Redesigning a minibinder against a Ferrimonas Hpt domain

The target is an Hpt domain-containing protein from Ferrimonas, and the sequence used may be one domain of it. Its site is mostly helical, with a hydrophobic patch beside a more polar, charged surface. The binder is a 72-residue minibinder that lays two helices across both. Nothing here has been made or tested, so all structures and binding effects are predictions.

Target: MGQQGVIMAGVMDKDKIAQLAQDAGEDMLPMLLEVFLEELVHSQQELAQAGSAELAPVAHKIKGSAATFGASALYNASGTLESVAKGIEVGDPGILKHECLEIIQRTLQIYKSEFNIGQ

Starting binder: NVLTEEELKKLGKREVHAIFVFAEKLREAFKKKGYDTQEEEVQRFVEKFIKKLAKTYNEELKEVLEENEKNQ

Backbone model:
């Protein structure tokens, strides 16, 4: 087990990552993941600074990236934040924003560890 | 860029921006690995991935609307 072969509790969907590697080529997967994580750091800062009007569109962007790269916990958290920010679902957008920020941080840590993506 | 006007019309401004940033970062990553970013194979890979992202963004919006209808 050269990498961490165990998916973390709903943070990483290994089936979706395997499908991405199959579609893009296994040699390209590390590069794609590196780009994902770089953009996720930017999105974390964008979300942290987002006012009420920006929550839904920022969350939607994060949700789409999470779906593409198998970040399941982030997909669910950003999807809920988007729905609440749009008034489609009942919830506290401030609490959900904070939870989404924490899940971004956990996703960054797990993906960097699992794929040995540098500092 | 390689997205058609039709594909662009289905996306929000933030999604279009994110797609172009991914494309730019992908080309930069290819360059760091020694590829010529003007090469057809690099351009085709970037195009293919960008279209996958655009499709995913569009499908996620549709799913949210459909889930709301089912949950009512």
């Amino acid at each position: 087990m050269g990498q961490q072969g165990v998916i973390m509790a709903g943070v990483m969907d290994k089936d979706k990552i395997a499908q991405l590697a199959q579609d893009a080529g296994e040699d390209m997967l590390p590069m794609l993941l590196e780009v994902f994580l770089e953009e996720l750091v930017h999105s974390q800062q964008e979300l942290a600074q987002a006012g009420s009007a920006e929550l839904a569109p920022v969350a939607h962007k994060i949700k789409g990236s999470a779906a593409t790269f198998g970040a399941s916990a982030l997909y669910n958290a950003s999807g809920t934040l988007e729905s609440v920010a749009k008034g489609i679902e009942v919830g506290d957008p401030g609490i959900l924003k904070h939870e989404c920020l924490e899940i971004i941080q956990r996703t960054l840590q797990i993906y960097k560890s699992e794929f040995n993506i540098g500092q | 860029n390689v997205l058609t006007e039709e594909e662009l019309k289905k996306l929000g401004k933030r999604e279009v921006h994110a797609i172009f940033v991914f494309a730019e970062k992908l080309r930069e990553a290819f360059k760091k690995k020694g590829y010529d970013t003007q090469e057809e194979e690099v351009q085709r890979f970037v195009e293919k991935f960008i279209k996958k992202l655009a499709k995913t963004y569009n499908e996620e919006l549709k799913e949210v609307l459909e889930e709301n209808e089912k949950n009512q």

Each design is built on, and compared with, the best sequence so far, called the template.

The first design swaps asparagine 68 to histidine, near the end of the binder's second helix, where the asparagine rests against the target's Ile88. Predicted affinity is essentially unchanged, and the template stays. The histidine finds no lasting partner, which suggests that this edge contact matters little.

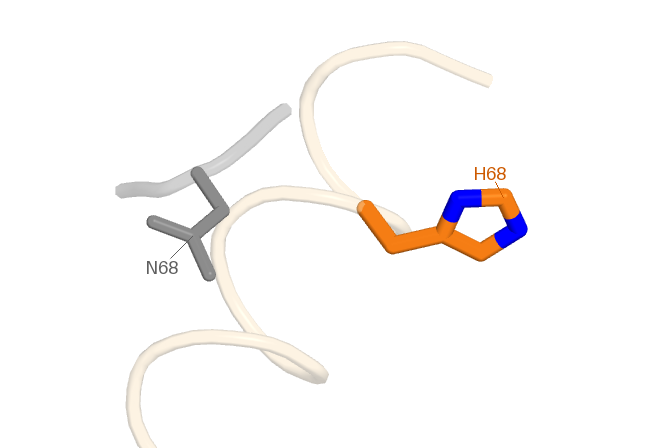
Asparagine 68 to histidine, with the old side chain gray and the new one orange; target residues, blue in the close-ups, are too distant to appear here. Throughout, dashed lines are the polar contacts of just the one model drawn; the description keeps to bonds found in a majority of the models.

Next comes tyrosine 57 to asparagine. This second-helix tyrosine lies against the target's Lys61 and Gly64 and hydrogen bonds to Ser65. The design is predicted to bind worse and is dropped. Its placement is uncertain, but asparagine probably lacks both the reach and the flat ring that covers the small glycine.

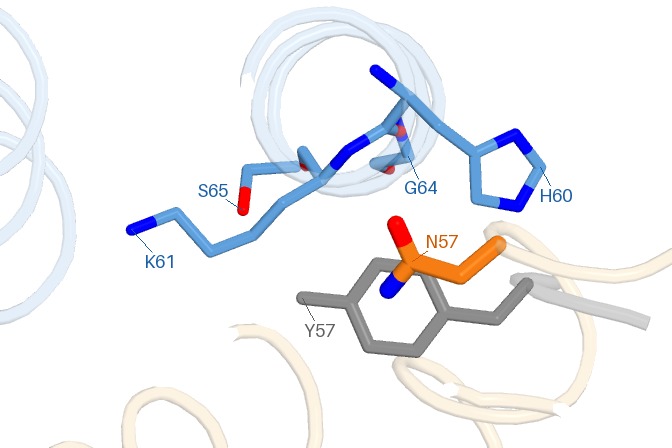
Tyrosine 57 to asparagine, with the target's His60, Lys61, Gly64 and Ser65.

Another design combines lysine 25 to arginine, phenylalanine 49 to arginine and leucine 61 to isoleucine. Lys25, in the first helix, touches the target's Val35 and forms a salt bridge with Glu39. In the second, Phe49 sits on the target's Leu32, Thr68 and Phe69, while Leu61 grazes its His60 and Lys86. Predicted affinity decreases sharply, and no reliable complex emerges. Burying a charge at position 49 is the likeliest cause, though the swaps cannot be separated.

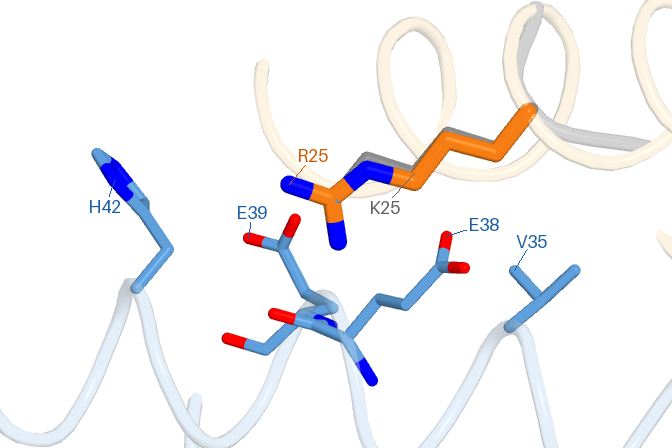
Lysine 25 to arginine, with the target's Val35, Glu38, Glu39 and His42.

Valine 21 to leucine, phenylalanine 49 to leucine and glutamate 60 to aspartate are tried together. Val21 only brushes the target's Glu39, Phe49 fills the hydrophobic patch, and Glu60 lies against the target's Lys63, Ala67 and Tyr75, hydrogen bonding to the tyrosine. The model expects this design to bind worse and cannot place it with confidence. Shorter side chains at 49 and 60 may fall short of their partners, but neither is isolated.

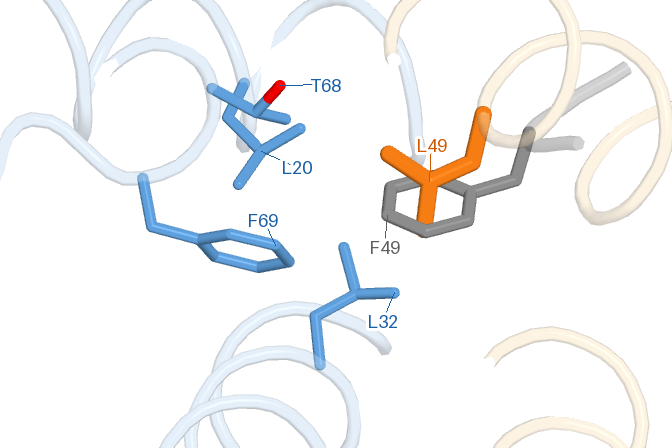
Phenylalanine 49 to leucine, with the target's Leu20, Leu32, Thr68 and Phe69.

In the first helix, arginine 14 to lysine alters a residue that forms a salt bridge with the target's Glu46 and leans on Pro57, Val58 and Lys61. Predicted affinity holds level, so the arginine stays. Lysine keeps all these partners, suggesting that either long, positive side chain serves.

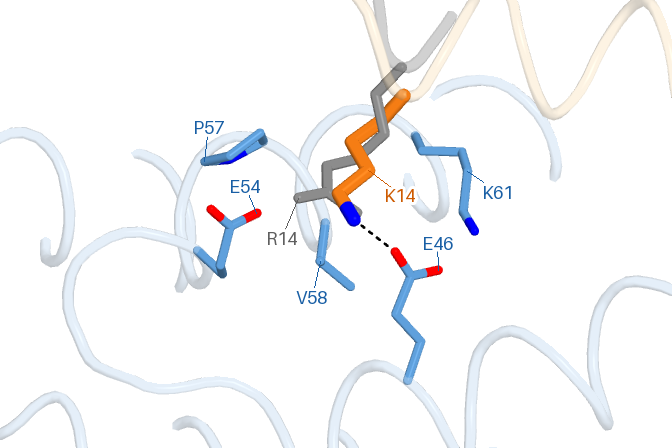
Arginine 14 to lysine, with the target's Glu46, Pro57, Val58 and Lys61.

Phenylalanine 49 to methionine replaces the ring that meets the target's Leu32, Thr68 and Phe69. The design is predicted to bind about as well and is not adopted. Of those partners, methionine keeps only Leu32. Binder Phe22 and Lys25 also lose some packing, while binder Lys52 picks up the target's Leu20. A flexible hydrophobic side chain apparently suffices.

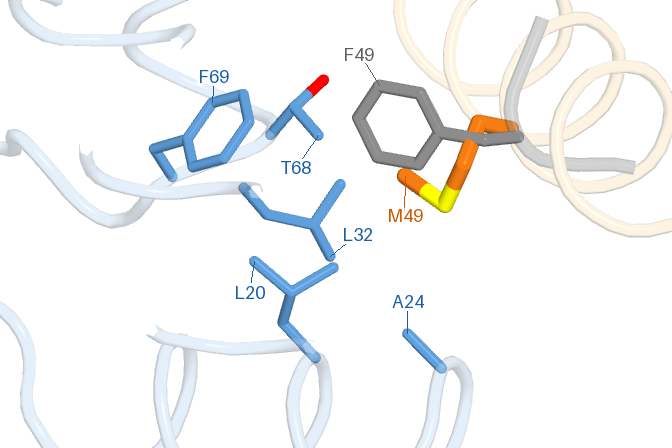
Phenylalanine 49 to methionine, with the target's Leu20, Leu32, Thr68 and Phe69.

Glutamate 60 to methionine removes the acid that touches the target's Lys63 and Ala67 and hydrogen bonds to Tyr75. Predicted affinity hardly moves, and the template stands. Methionine lies against the target's Lys63, Gly64 and Tyr75, so packing may substitute for the hydrogen bond. Elsewhere, binder Arg14 loses its salt bridge and binder Lys48 gains a hydrogen bond to the backbone of the target's Asp23.

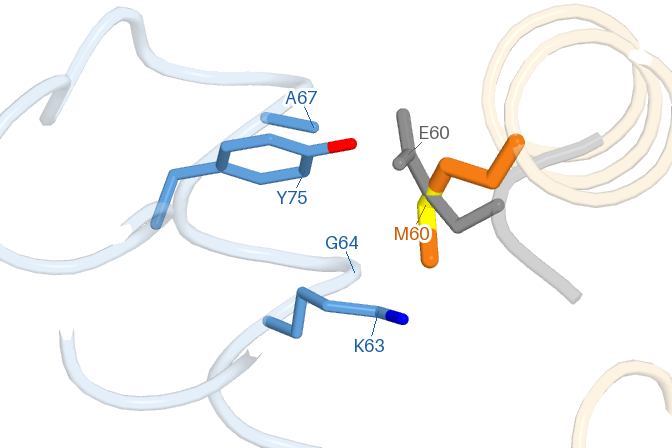
Glutamate 60 to methionine, with the target's Lys63, Gly64, Ala67 and Tyr75.

The next design swaps glutamate 15 to arginine, phenylalanine 45 to valine and tyrosine 57 to tryptophan. Glu15 touches the target's His60, Phe45 covers its Ala24, Met28 and Leu32, and Tyr57 lies over its Gly64. Predicted affinity decreases, leaving the binding geometry unclear. A reversed charge, a shrunken hydrophobic contact or an oversized ring could each be responsible.

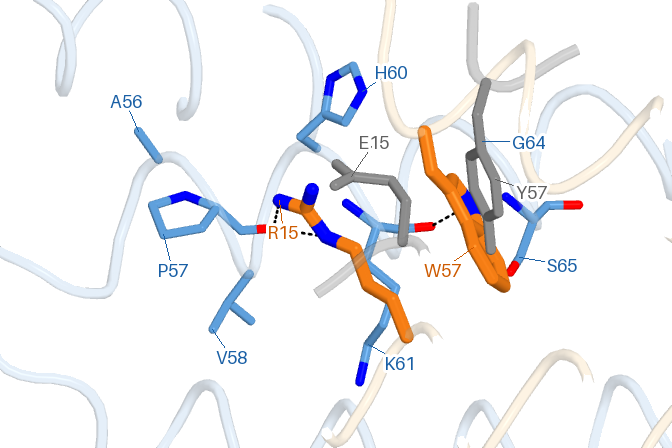
Tyrosine 57 to tryptophan and glutamate 15 to arginine, with the target's His60, Lys61, Gly64 and Ser65.

Lysine 25 to proline comes with leucine 61 to methionine and asparagine 68 to isoleucine. The lysine pairs with the target's Glu39, the leucine skims its His60 and Lys86, and the asparagine meets its Ile88. This combination is predicted to bind worse, with no dependable arrangement on the target. Proline is the main suspect, since it cannot form the salt bridge and tends to break helices.

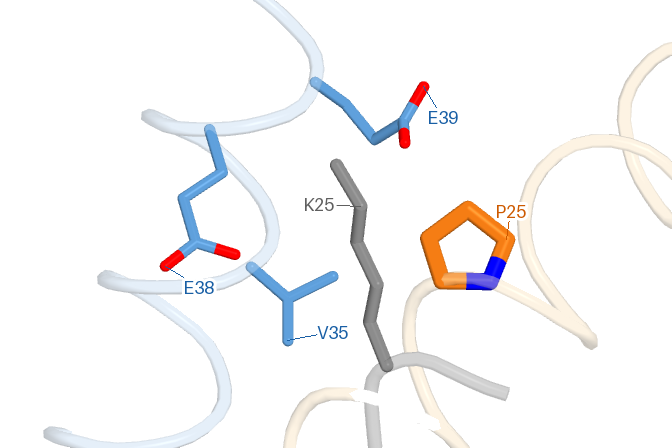
Lysine 25 to proline, with the target's Val35, Glu38 and Glu39.

Glutamate 15 to isoleucine changes the first-helix residue that rests on the target's His60. Predicted affinity decreases steeply, and the swap is discarded. No trustworthy structure shows why, but the histidine and neighboring Lys61 plausibly favor an acidic partner.

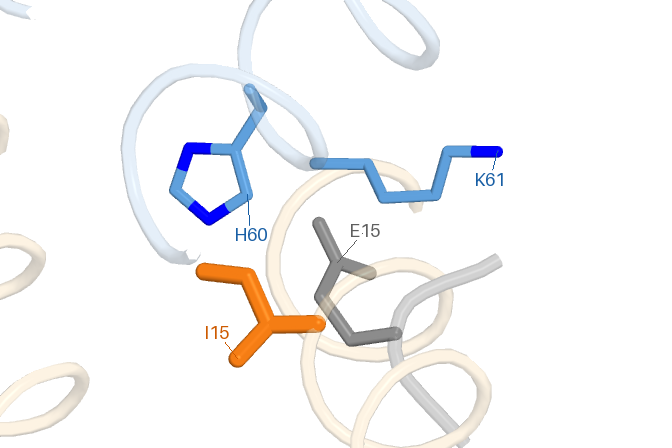
Glutamate 15 to isoleucine, with the target's His60 and Lys61.

Near the binder's N terminus, a design swaps asparagine 1 to serine, glutamate 5 to lysine and glycine 12 to alanine. None of the old residues has a stable contact with the target. The design is predicted to bind far better and becomes the template. Ser1 touches the target's Gly87, while Lys5 and Ala12 still make no steady contact. Binder Leu3 now reaches the target's Lys86, and binder Lys10 meets Pro57 and forms a salt bridge with Glu54, although Arg14, Phe22 and Lys25 of the binder shed some packing. Alanine favors a helix more than glycine does and may steady this end, but the credit belongs to the swaps as a group.

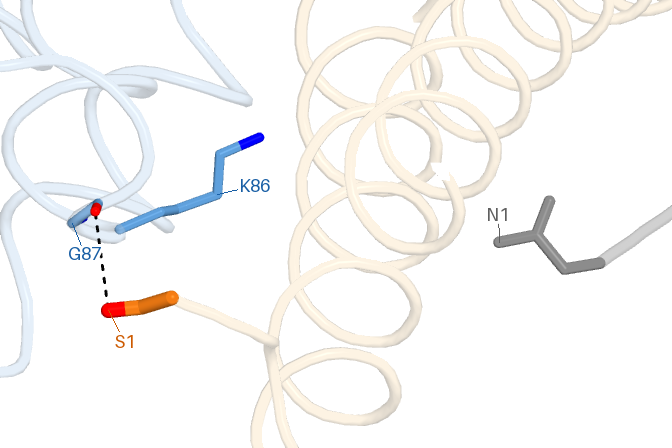
Asparagine 1 to serine, with the target's Lys86 and Gly87.

Glutamate 15 to leucine follows. In this template the glutamate both touches and hydrogen bonds to the target's His60. The design is predicted to bind much worse, and its position cannot be settled. Leucine suits helices better than isoleucine yet fares similarly, which points to the missing carboxylate as the cause.

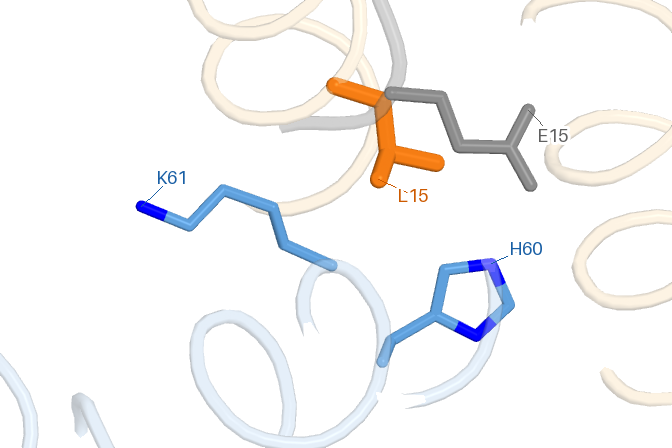
Glutamate 15 to leucine, with the target's His60 and Lys61.

Valine 16 to isoleucine, phenylalanine 22 to leucine and tyrosine 57 to phenylalanine form the next design. Val16 has no regular partner, Phe22 nestles against the target's Val35, Phe36 and Phe69, and Tyr57 hydrogen bonds to the target's backbone at Lys61 and Ser65. There is a large decrease in predicted affinity, and the modelled placement is unreliable. Losing the ring at 22, the hydroxyl at 57, or both could explain it.

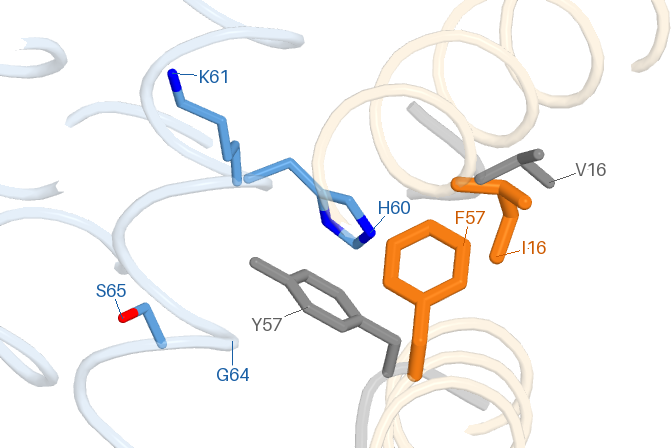
Tyrosine 57 to phenylalanine and valine 16 to isoleucine, with the target's His60, Lys61, Gly64 and Ser65.

Lysine 48 to glutamate reverses a second-helix charge, where the lysine hydrogen bonds to the backbone of the target's Asp23. Predicted affinity decreases greatly, so the lysine stays. Glutamate holds no contact; it cannot donate that bond and is probably repelled by the aspartate.

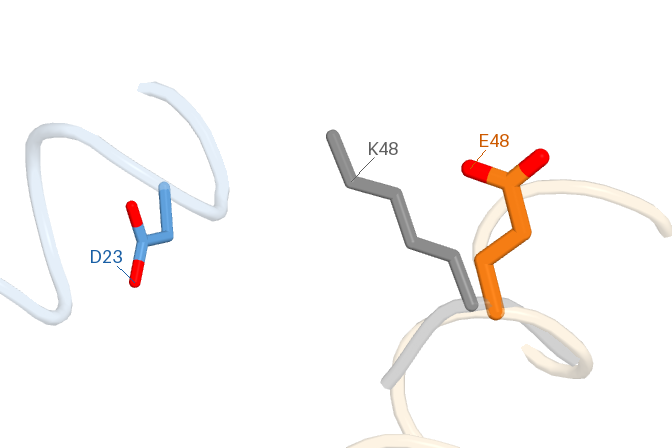
Lysine 48 to glutamate, with the target's Asp23.

Further along that helix, glutamate 63 to lysine reverses a charge that only grazes the target's Tyr75. Predicted affinity increases, and this design takes over as the template. The new lysine hydrogen bonds to Tyr75, and binder Val64 settles against the target's Lys86. The longer side chain probably reaches the tyrosine hydroxyl more easily.

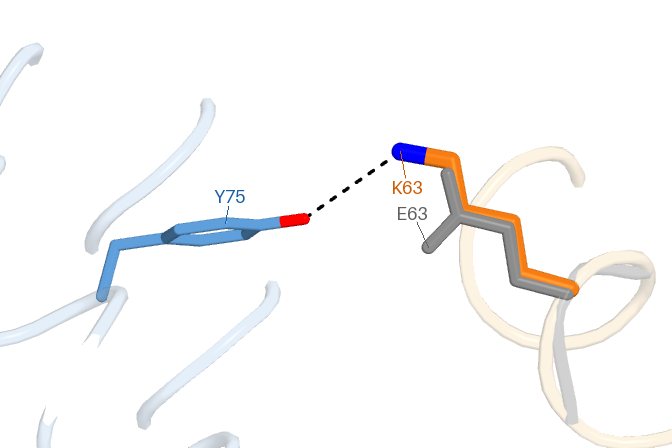
Glutamate 63 to lysine, with the target's Tyr75.

Another design joins glutamate 15 to glycine, alanine 29 to leucine and threonine 56 to serine. The old residues touch the target's His60, Met31 and Ala67, respectively. It is predicted to bind far worse and is set aside. The binder sits differently, and none of the new residues keeps a contact. Losing Glu15 is the likely cause given the earlier single swaps, though the others may contribute.

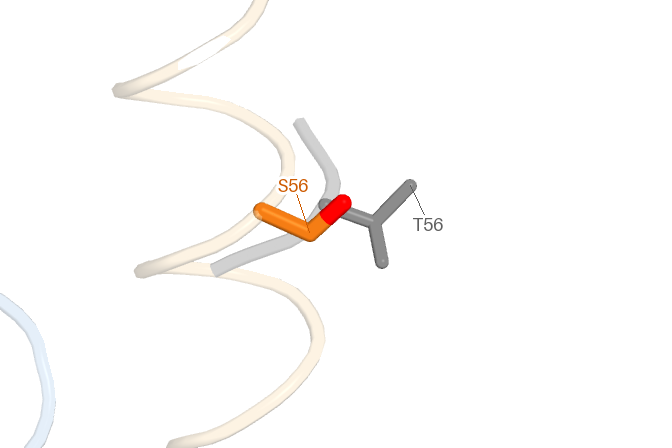
Threonine 56 to serine, with no target residue near enough to draw.

Alanine 29 to leucine returns alongside leucine 3 to methionine and tyrosine 35 to phenylalanine, both in binder loops. Ala29 touches the target's Met31, Tyr35 skims that same residue, and Leu3 rests on the target's Lys86. Predicted affinity is about the same, and the template is kept. Leu29 extends its reach to the target's Glu34 and Val35, Met3 retains the Lys86 contact, and Phe35 has no steady partner. Position 29 seems to have room for leucine, but the added packing brings no evident net gain.

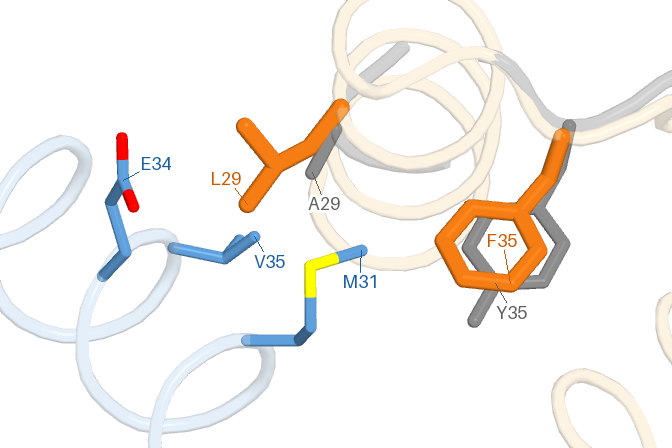
Alanine 29 to leucine and tyrosine 35 to phenylalanine, with the target's Met31, Glu34 and Val35.

The best design overall carries asparagine 1 to serine, glutamate 5 to lysine, glycine 12 to alanine and glutamate 63 to lysine. It is predicted to bind far better than the starting binder, with a confidently modelled interface.

Final binder: SVLTKEELKKLAKREVHAIFVFAEKLREAFKKKGYDTQEEEVQRFVEKFIKKLAKTYNEELKKVLEENEKNQ

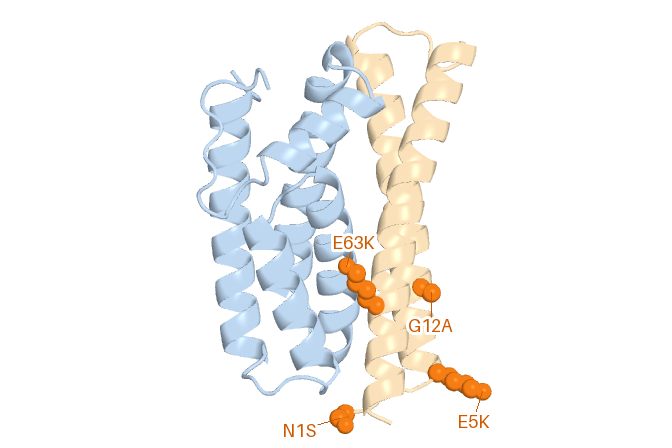
The final complex, with the target pale blue, the binder pale orange and the changed side chains as orange spheres.

The predictions favor a binder that covers the target's Met28, Met31, Leu32, Val35, Phe36 and Phe69 with large hydrophobic side chains at positions 22, 26, 30, 45 and 49, where 49 also accepts methionine. Around that core, they favor binder Glu15 against the target's His60 and binder Tyr57 over its Gly64. Positive side chains suit the target's acidic residues: binder Lys10 at Glu54, arginine or lysine 14 at Glu46, Lys25 at Glu39, and Lys48 and Lys52 near Asp23. They also favor binder Lys63 beside the target's Tyr75, and Ser1, Lys5 and Ala12 as a set.

The clearest things to avoid are a hydrophobic residue at binder position 15, an acid at 48 and a short side chain at 57. Charge at 49, proline at 25 and smaller residues at 22 or 45 also look unfavorable, although those predictions come only from combined swaps.